User: A lysine, long and positively charged, sits on a strand of my target, the type 3 secretion system pilotin of Shigella flexneri. What does an antibody Fv need to bind this protein?

Target: CALKSSSNSEKEWHIVPVSKDYFSIPNDLLWSFNTTNKSINVYSKCISGKAVYSFNAGKFMGNFNVKEVDGCFMDAQKIAIDKLFSMLKDGVVLKGNKINDTILIEKDGEVKLKLIRGI

Starting Fv: VH: QVQLVQSGAEVKKPGASVKVSCKASGYTFRYDTIHWVRQAPGQGLEWMGYIILGYGVAKYNEKFKGKATMTSDTSASTAYMELSSLRSDDTAVYYCARAKTSDGPFEYWGQGTTVTVSS VL: DIVMTQSPSTLSASVGDRVTITCKASQSVAPFVAWYQQKPGKAPKLLISDASTLQSGVPSRFSGSGSGTEFTLTISSLQPDDFATYFCQQYWDEPWTFGQGTKLEIK

Backbone model:
Amino acid sequence: CALKSSSNSEKEWHIVPVSKDYFSIPNDLLWSFNTTNKSINVYSKCISGKAVYSFNAGKFMGNFNVKEVDGCFMDAQKIAIDKLFSMLKDGVVLKGNKINDTILIEKDGEVKLKLIRGI
Amino acid sequence: QVQLVQSGAEVKKPGASVKVSCKASGYTFRYDTIHWVRQAPGQGLEWMGYIILGYGVAKYNEKFKGKATMTSDTSASTAYMELSSLRSDDTAVYYCARAKTSDGPFEYWGQGTTVTVSS
Amino acid sequence: DIVMTQSPSTLSASVGDRVTITCKASQSVAPFVAWYQQKPGKAPKLLISDASTLQSGVPSRFSGSGSGTEFTLTISSLQPDDFATYFCQQYWDEPWTFGQGTKLEIK
């Protein structure tokens, strides 16, 4: 399972776009989660999205409480960010690749984003 | 080791202003978030807001907008908070604080700066 | 604003007692709750993050639990060093808010 390979709470993952809807995603977004209490923070300097997530049979869902600093993002970035959190609220499939330490985020059978270790 | 060292106690008259400093040491200060928390005598703790260092971008608890101005000097590894138009009910201890891994709970605290406003 | 209500306001107990301090949030914030200890004249010290995660260097007699809107800090066997005021804090939604504090007095 993808979240098993991520281990406890202290690992950070970069969010890297694959689908064109997400090409404007800020390149400094990090994904940090705690598998013990199922909390997650998706954040950068100017934004923090917090949720308690569910993860069952590969399906990840999180209804994020998002806070951002006004004026930090261009319109296209804001749109991509809103799409990201909306997609995660609807639910996505996470697929892990243990060899590459990569997690694929799929929606409707299409890879939208991937998570890559921040090292 | 991470330390936050604040400027010394201040005694001010109503209507004056005061600028409290918070100097970080023991780590690279760039792009960190410094929060400010106040504690009136015999009272609980109130979150005032934060500043994102390097950027110099601040976010304020609405209660303190117009009272507090947060700035930073990245080259000096120092965050500042200025309180304007002081009144006697601004008398409090003012702390700077830093979260551990995100905008979560505060692992590191300055020693506090007592500001006394008396006529 | 999310209101964090602590109970009791003051708690008197003897060394060796098990004590429990409760914090109730005005809406669901779990697990984004922290507990702090504050001794007179000193800054708060973080004890518990994310409702139940004990911070490094904090004695194992301290524990946290809770879900939804209700959270507890438990000291399993009270020691003289535990005399202090305790605060809960939510960091689910801005503004971050603290409970009003619980003063723990040791007989």

Expert: That lysine is target K50. Fv residues are marked heavy or light and numbered sequentially along each chain. All structures and binding effects here are computed, not measured, and may be mistaken. The starting Fv is the first incumbent, meaning the best design so far. It has no reliable placement on the target, so its contacts are unknown.

User: Does heavy Y55I/G104E with light W92Q, in CDR-H2, H3 and L3, impair binding?

Expert: No, predicted binding stays equally poor. Trading away two aromatic rings and adding an acid leaves the placement uncertain.

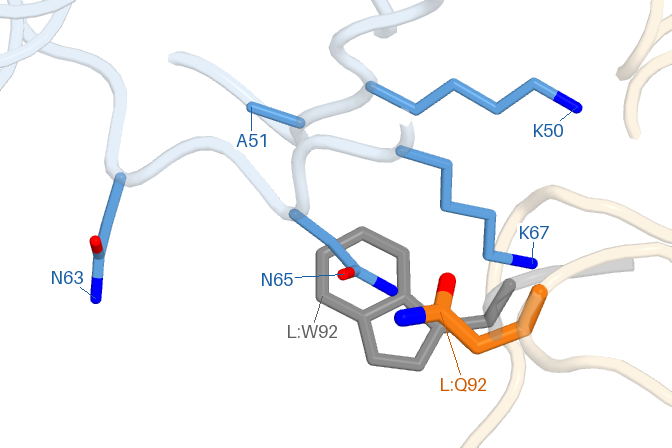
Light W92Q with target K50, N65 and K67; in close-ups, old side chains are gray, new ones orange and target residues blue. These views use one predicted model apiece and draw its polar contacts as dashes; the text follows the consensus of the predictions, so the two can differ.

User: Explain what heavy Y31F with light D93S, in CDR-H1 and L3, does to binding.

Expert: It leaves predicted binding unchanged. Removing a hydroxyl and a charge yields no dependable interface.

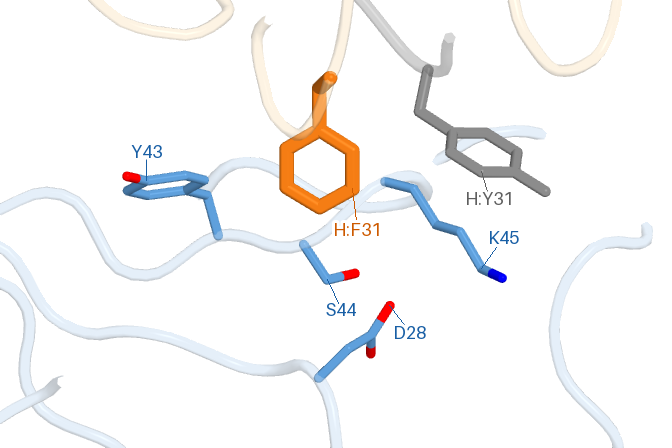
Heavy Y31F with target D28, Y43, S44 and K45, the old binder overlaid on the new pose.

User: Up, down or flat: how does heavy V57L, in CDR-H2, affect binding?

Expert: Flat, by prediction. A slightly longer hydrophobic side chain does not settle the Fv by itself.

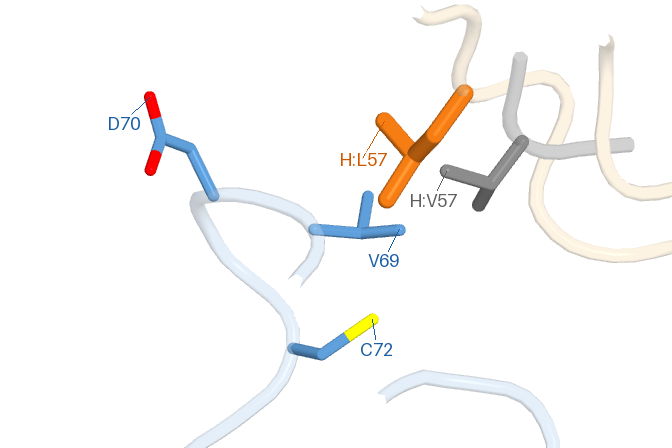
Heavy V57L with target V69, D70 and C72.

User: Is heavy Y55D/G104V, in CDR-H2 and H3, worse than the incumbent?

Expert: No, they are predicted to be comparably poor. With an acid replacing the ring and valine replacing flexible glycine, the placement remains doubtful.

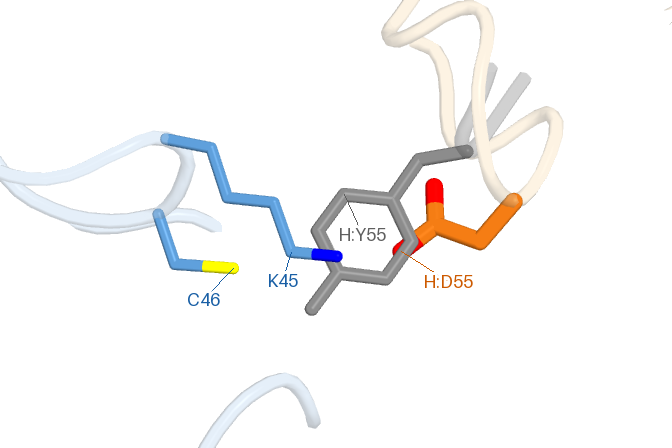
Heavy Y55D with target K45 and C46.

User: Evaluate heavy K100R/T101N, in CDR-H3: better binder, worse binder or equivalent?

Expert: Equivalent, as modelled. The loop keeps a positive charge and a polar neighbor, and still finds no definite site.

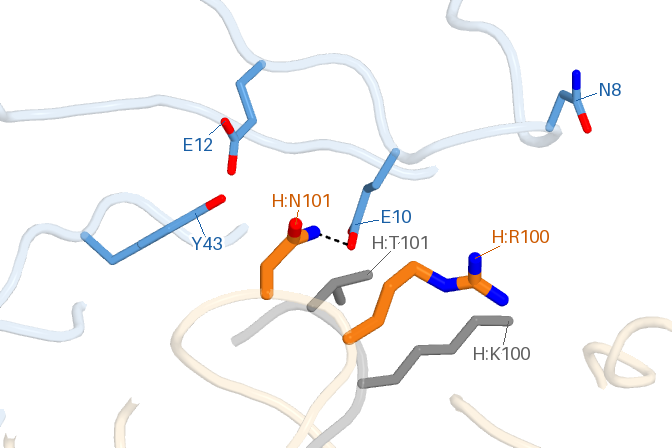
Heavy K100R/T101N with target N8, E10, E12 and Y43.

User: Does heavy K59W, in CDR-H2, impair binding?

Expert: No, the prediction is just as poor as before. The large aromatic ring supplies no convincing anchor.

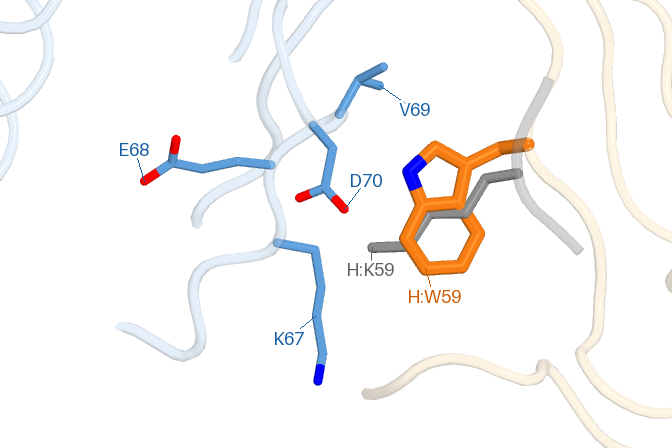
Heavy K59W with target K67, E68, V69 and D70.

User: Explain what light D50Y/D93T, in CDR-L2 and L3, does.

Expert: Computed binding is unchanged. Removing both acids leaves the pose unresolved, and the starting Fv remains the incumbent.

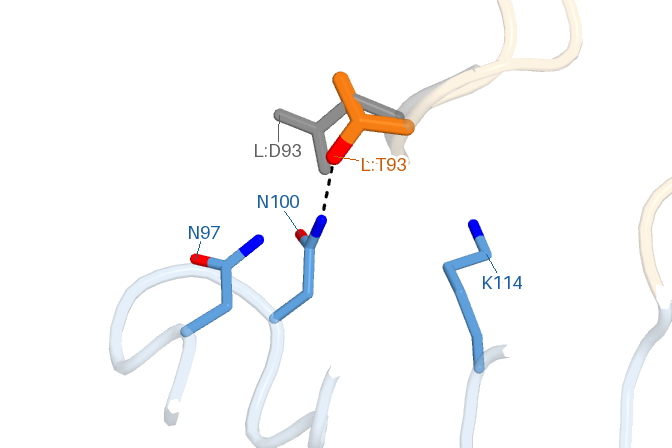
Light D93T with target N97, N100 and K114, the old binder overlaid on the new pose.

User: Up, down or flat for heavy V57L with light A30Y, in CDR-H2 and L1?

Expert: Up, by a large predicted margin, and both changes are kept. The Fv now has a defined pose, with heavy L57 against target V69 and C72, a hydrophobic match, and light Y30 against target N37. Since the leucine alone does not help, the tyrosine's broad ring probably matters, either independently or together with it.

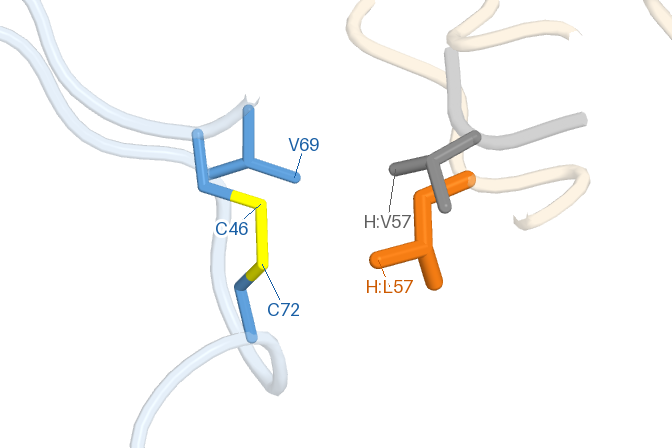
Heavy V57L with target C46, V69 and C72.

User: Heavy L57V/T101N with light Y30L replaces both those contact residues, plus a threonine that grazes target Y43. Is it worse than the incumbent?

Expert: Yes, it is predicted to be far worse, and is dropped. The defined pose disappears. Losing the leucine and tyrosine contacts is a plausible cause, though the three changes cannot be separated.

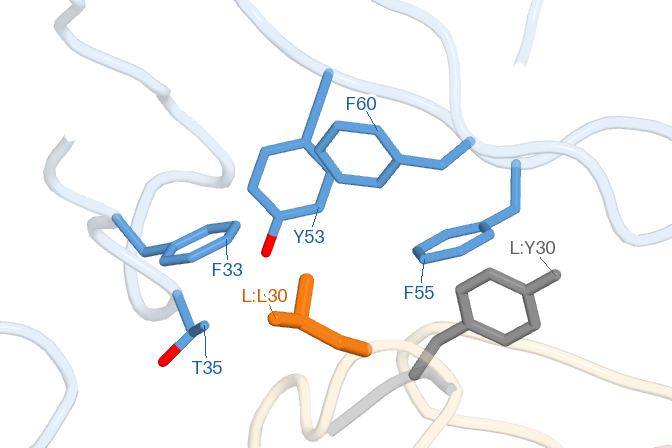
Light Y30L with target F33, Y53 and F55, the old binder overlaid on the new pose.

User: Evaluate heavy Y31F/K100R with light W96P. Heavy Y31 rests on target K45, heavy K100 has no stable contact, and light W96, in CDR-L3, brushes target K50.

Expert: A better predicted binder, and the new incumbent. Heavy F31 lies against target L30, Y43, S44 and K45, and light F32 gains target A51. Neither heavy R100 nor light P96 touches the target consistently. Shedding the hydroxyl may let the ring settle closer, but the credit belongs to the whole set.

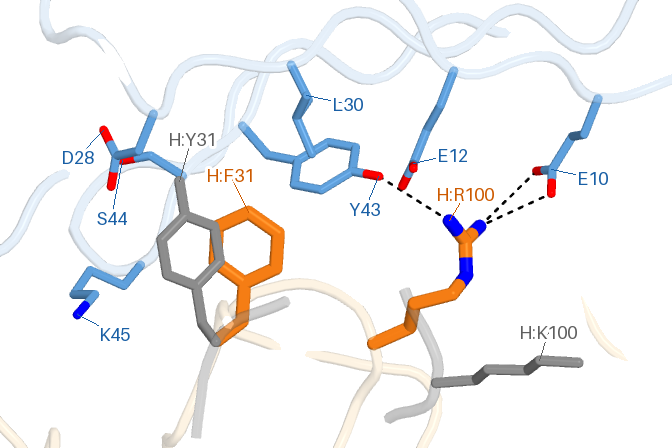
Heavy Y31F/K100R with target E10, E12, L30, Y43, S44 and K45.

User: Heavy R30, in CDR-H1, leans on target L30, while heavy S102, in CDR-H3, skims target S44, I47 and S48. Does heavy R30M/S102F impair binding?

Expert: No, predicted binding is left intact, and the incumbent stays. Heavy F102 covers target C46 to S48 and K67 to V69, and new polar contacts form elsewhere. However, heavy M30 has no lasting partner, and heavy F31 loses target L30, Y43 and S44. Gains and losses may cancel.

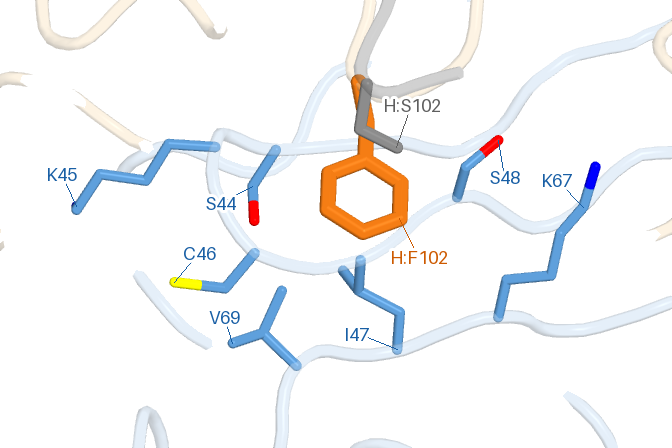
Heavy S102F with target C46, I47, S48, K67 and V69.

User: Explain what light V33L does, at a CDR-L1 position with no regular target contact.

Expert: It impairs predicted binding and is discarded. The leucine makes no regular contact either. Heavy R100 gains target E10 and Y43, but heavy D103 loses its hydrogen bond to target S48, heavy I52 leaves target V69, and light P31 leaves target S39. The extra bulk may shift the loops from beneath.

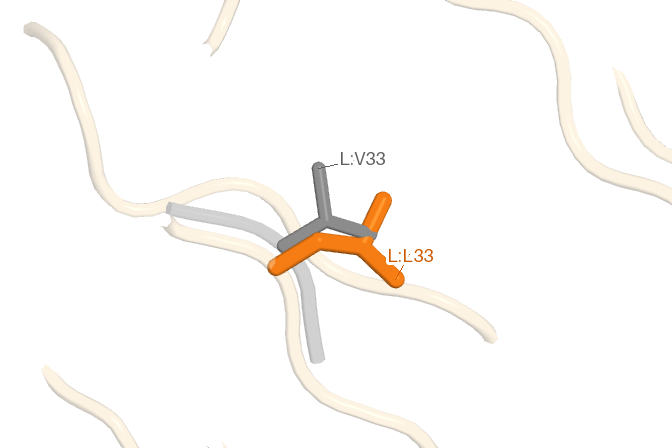
Light V33L, with no target residue close enough to draw.

User: Up, down or flat for heavy R100K/T101S with light F32Q? Heavy R100 lacks a steady partner, heavy T101 meets target Y43, and light F32, in CDR-L1, covers target S39, K50 and A51.

Expert: Sharply down in the prediction, so the incumbent stands. No reliable pose survives. Glutamine probably cannot replace the ring's flat packing surface, though the heavy changes may contribute.

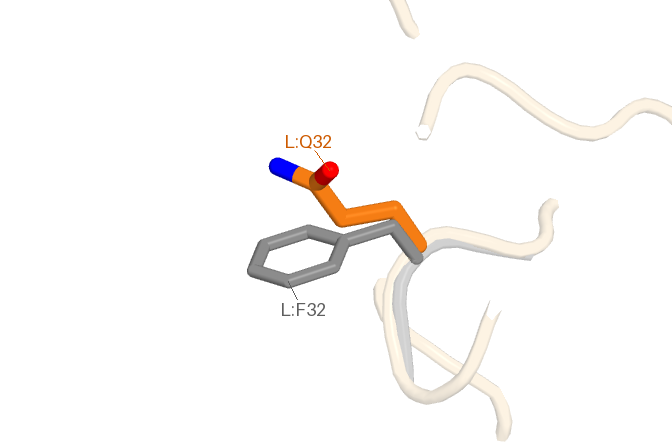
Light F32Q, the old binder overlaid on the new pose, with no target residue in drawing range.

User: Heavy G104, in CDR-H3, makes no stable contact. Is heavy G104D worse than the incumbent?

Expert: No, it is predicted to be far better, and takes over. Heavy D104 only grazes target K50, but heavy D103 gains a salt bridge to target K67, and light Y30 and P31 reach target V52. Heavy I52 gives up target V69, and light P31 gives up target S39.

Aspartate may restrain the loop while complementing the nearby lysines. Glutamate and valine bring no gain here in the earlier variants, but those carry other changes and lack a settled pose, so the comparison is weak.

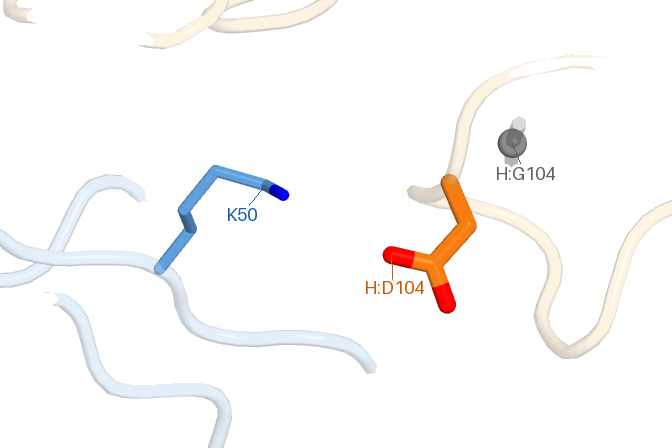
Heavy G104D with target K50.

User: Evaluate heavy I52N/D103L with light E94Q. Heavy I52, in CDR-H2, touches target K45. Heavy D103 hydrogen-bonds to target S48 and pairs with target K67, which light E94, in CDR-L3, also touches.

Expert: A far worse predicted binder, so it is set aside. Heavy L103 keeps the packing and a backbone hydrogen bond to target K50, but loses the S48 bond and the salt bridge. Heavy N52 bonds to the backbone of target K45, and light Q94 still meets target K67. Elsewhere, heavy R30 loses target E12 and L30, while heavy Y27 gains target A2 and K4. Removing two acids beside a lysine is the likeliest cost, although no change is isolated.

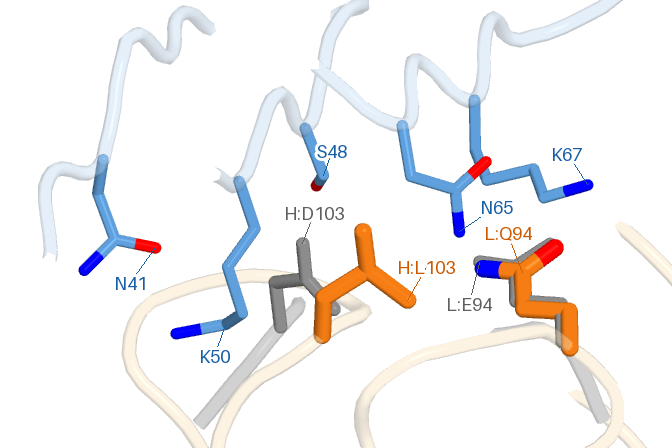
Heavy D103L and light E94Q with target S48, K50, N65 and K67.

User: Heavy K59 hydrogen-bonds to the backbone of target E68. Does heavy K59H impair binding?

Expert: No, modelled binding is about the same, and the incumbent remains. Histidine rests on target V69 instead, and heavy D104 forms a salt bridge with target K50. The lysine's bond seems replaceable.

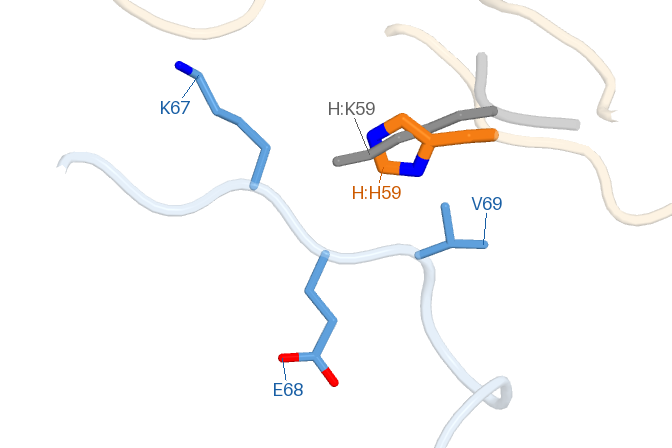
Heavy K59H with target K67, E68 and V69.

User: Explain what heavy R30N does, given the arginine's salt bridge with target E12 and contact with target L30.

Expert: It leaves predicted binding essentially unchanged and is not adopted. Asparagine holds neither contact, and heavy F31 loses target Y43 and S44, while other heavy residues pick up target S9, E68 and V69. That rearrangement may compensate, or the salt bridge may be worth little.

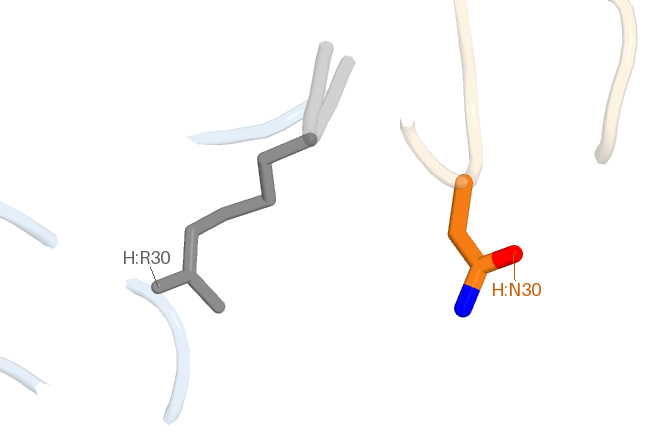
Heavy R30N, the old binder overlaid on the new pose, with no target residue near enough to show.

User: Up, down or flat for heavy K59T with light Y91D? The lysine bonds to target E68's backbone, and the tyrosine, in CDR-L3, lightly touches target K50 and K67.

Expert: Flat, as computed, so the incumbent holds. Light D91 makes a salt bridge and a backbone hydrogen bond with target K50, and heavy R100 gains target E12 and Y43. Heavy T59 merely brushes target V69, and light D50 loses its bond to target N37. These exchanges appear to balance.

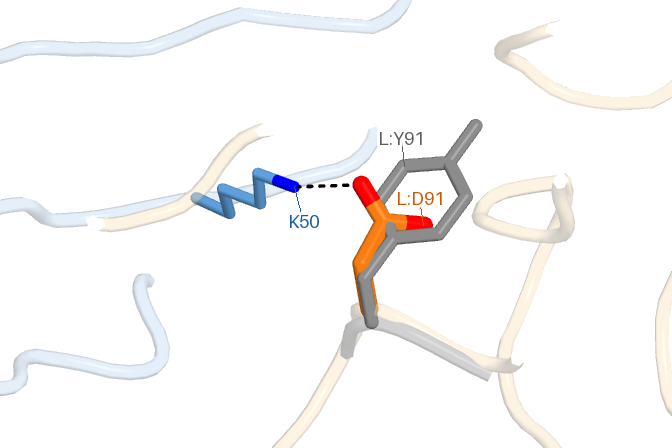
Light Y91D with target K50.

User: Which design is best overall?

Expert: The one carrying heavy Y31F/V57L/K100R/G104D and light A30Y/W96P. It is predicted to bind far better than the start, with a confidently modelled interface.

Its sequence: VH: QVQLVQSGAEVKKPGASVKVSCKASGYTFRFDTIHWVRQAPGQGLEWMGYIILGYGLAKYNEKFKGKATMTSDTSASTAYMELSSLRSDDTAVYYCARARTSDDPFEYWGQGTTVTVSS VL: DIVMTQSPSTLSASVGDRVTITCKASQSVYPFVAWYQQKPGKAPKLLISDASTLQSGVPSRFSGSGSGTEFTLTISSLQPDDFATYFCQQYWDEPPTFGQGTKLEIK

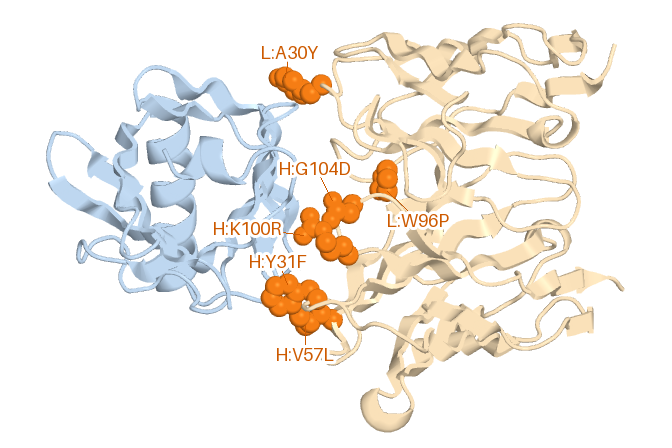
The final complex, target pale blue and binder pale orange, with side chains that differ from the start as orange spheres.

User: What does this target want from a binder?

Expert: The predictions favor acids and aromatic rings around target K50 and K67. Heavy D103 bonds to target S48 and K67, with a second aspartate beside it at heavy 104. Light F32 and W92 both lie against target K50, and light Y30 meets target V52.

On a second patch, they favor hydrophobic side chains. Heavy F31, I52, Y55 and L57 gather around target K45, probably using its long hydrocarbon stem. Heavy R100 and T101 engage target Y43, and the arginine also pairs with target E10.

Heavy 30 and 59 tolerate the substitutions tried, and extra contacts at heavy 102 or light 91 come with no net gain. The predictions argue against leucine at light 33, and against combinations that strip the rings from light 30 or 32 or neutralize heavy D103 and light E94.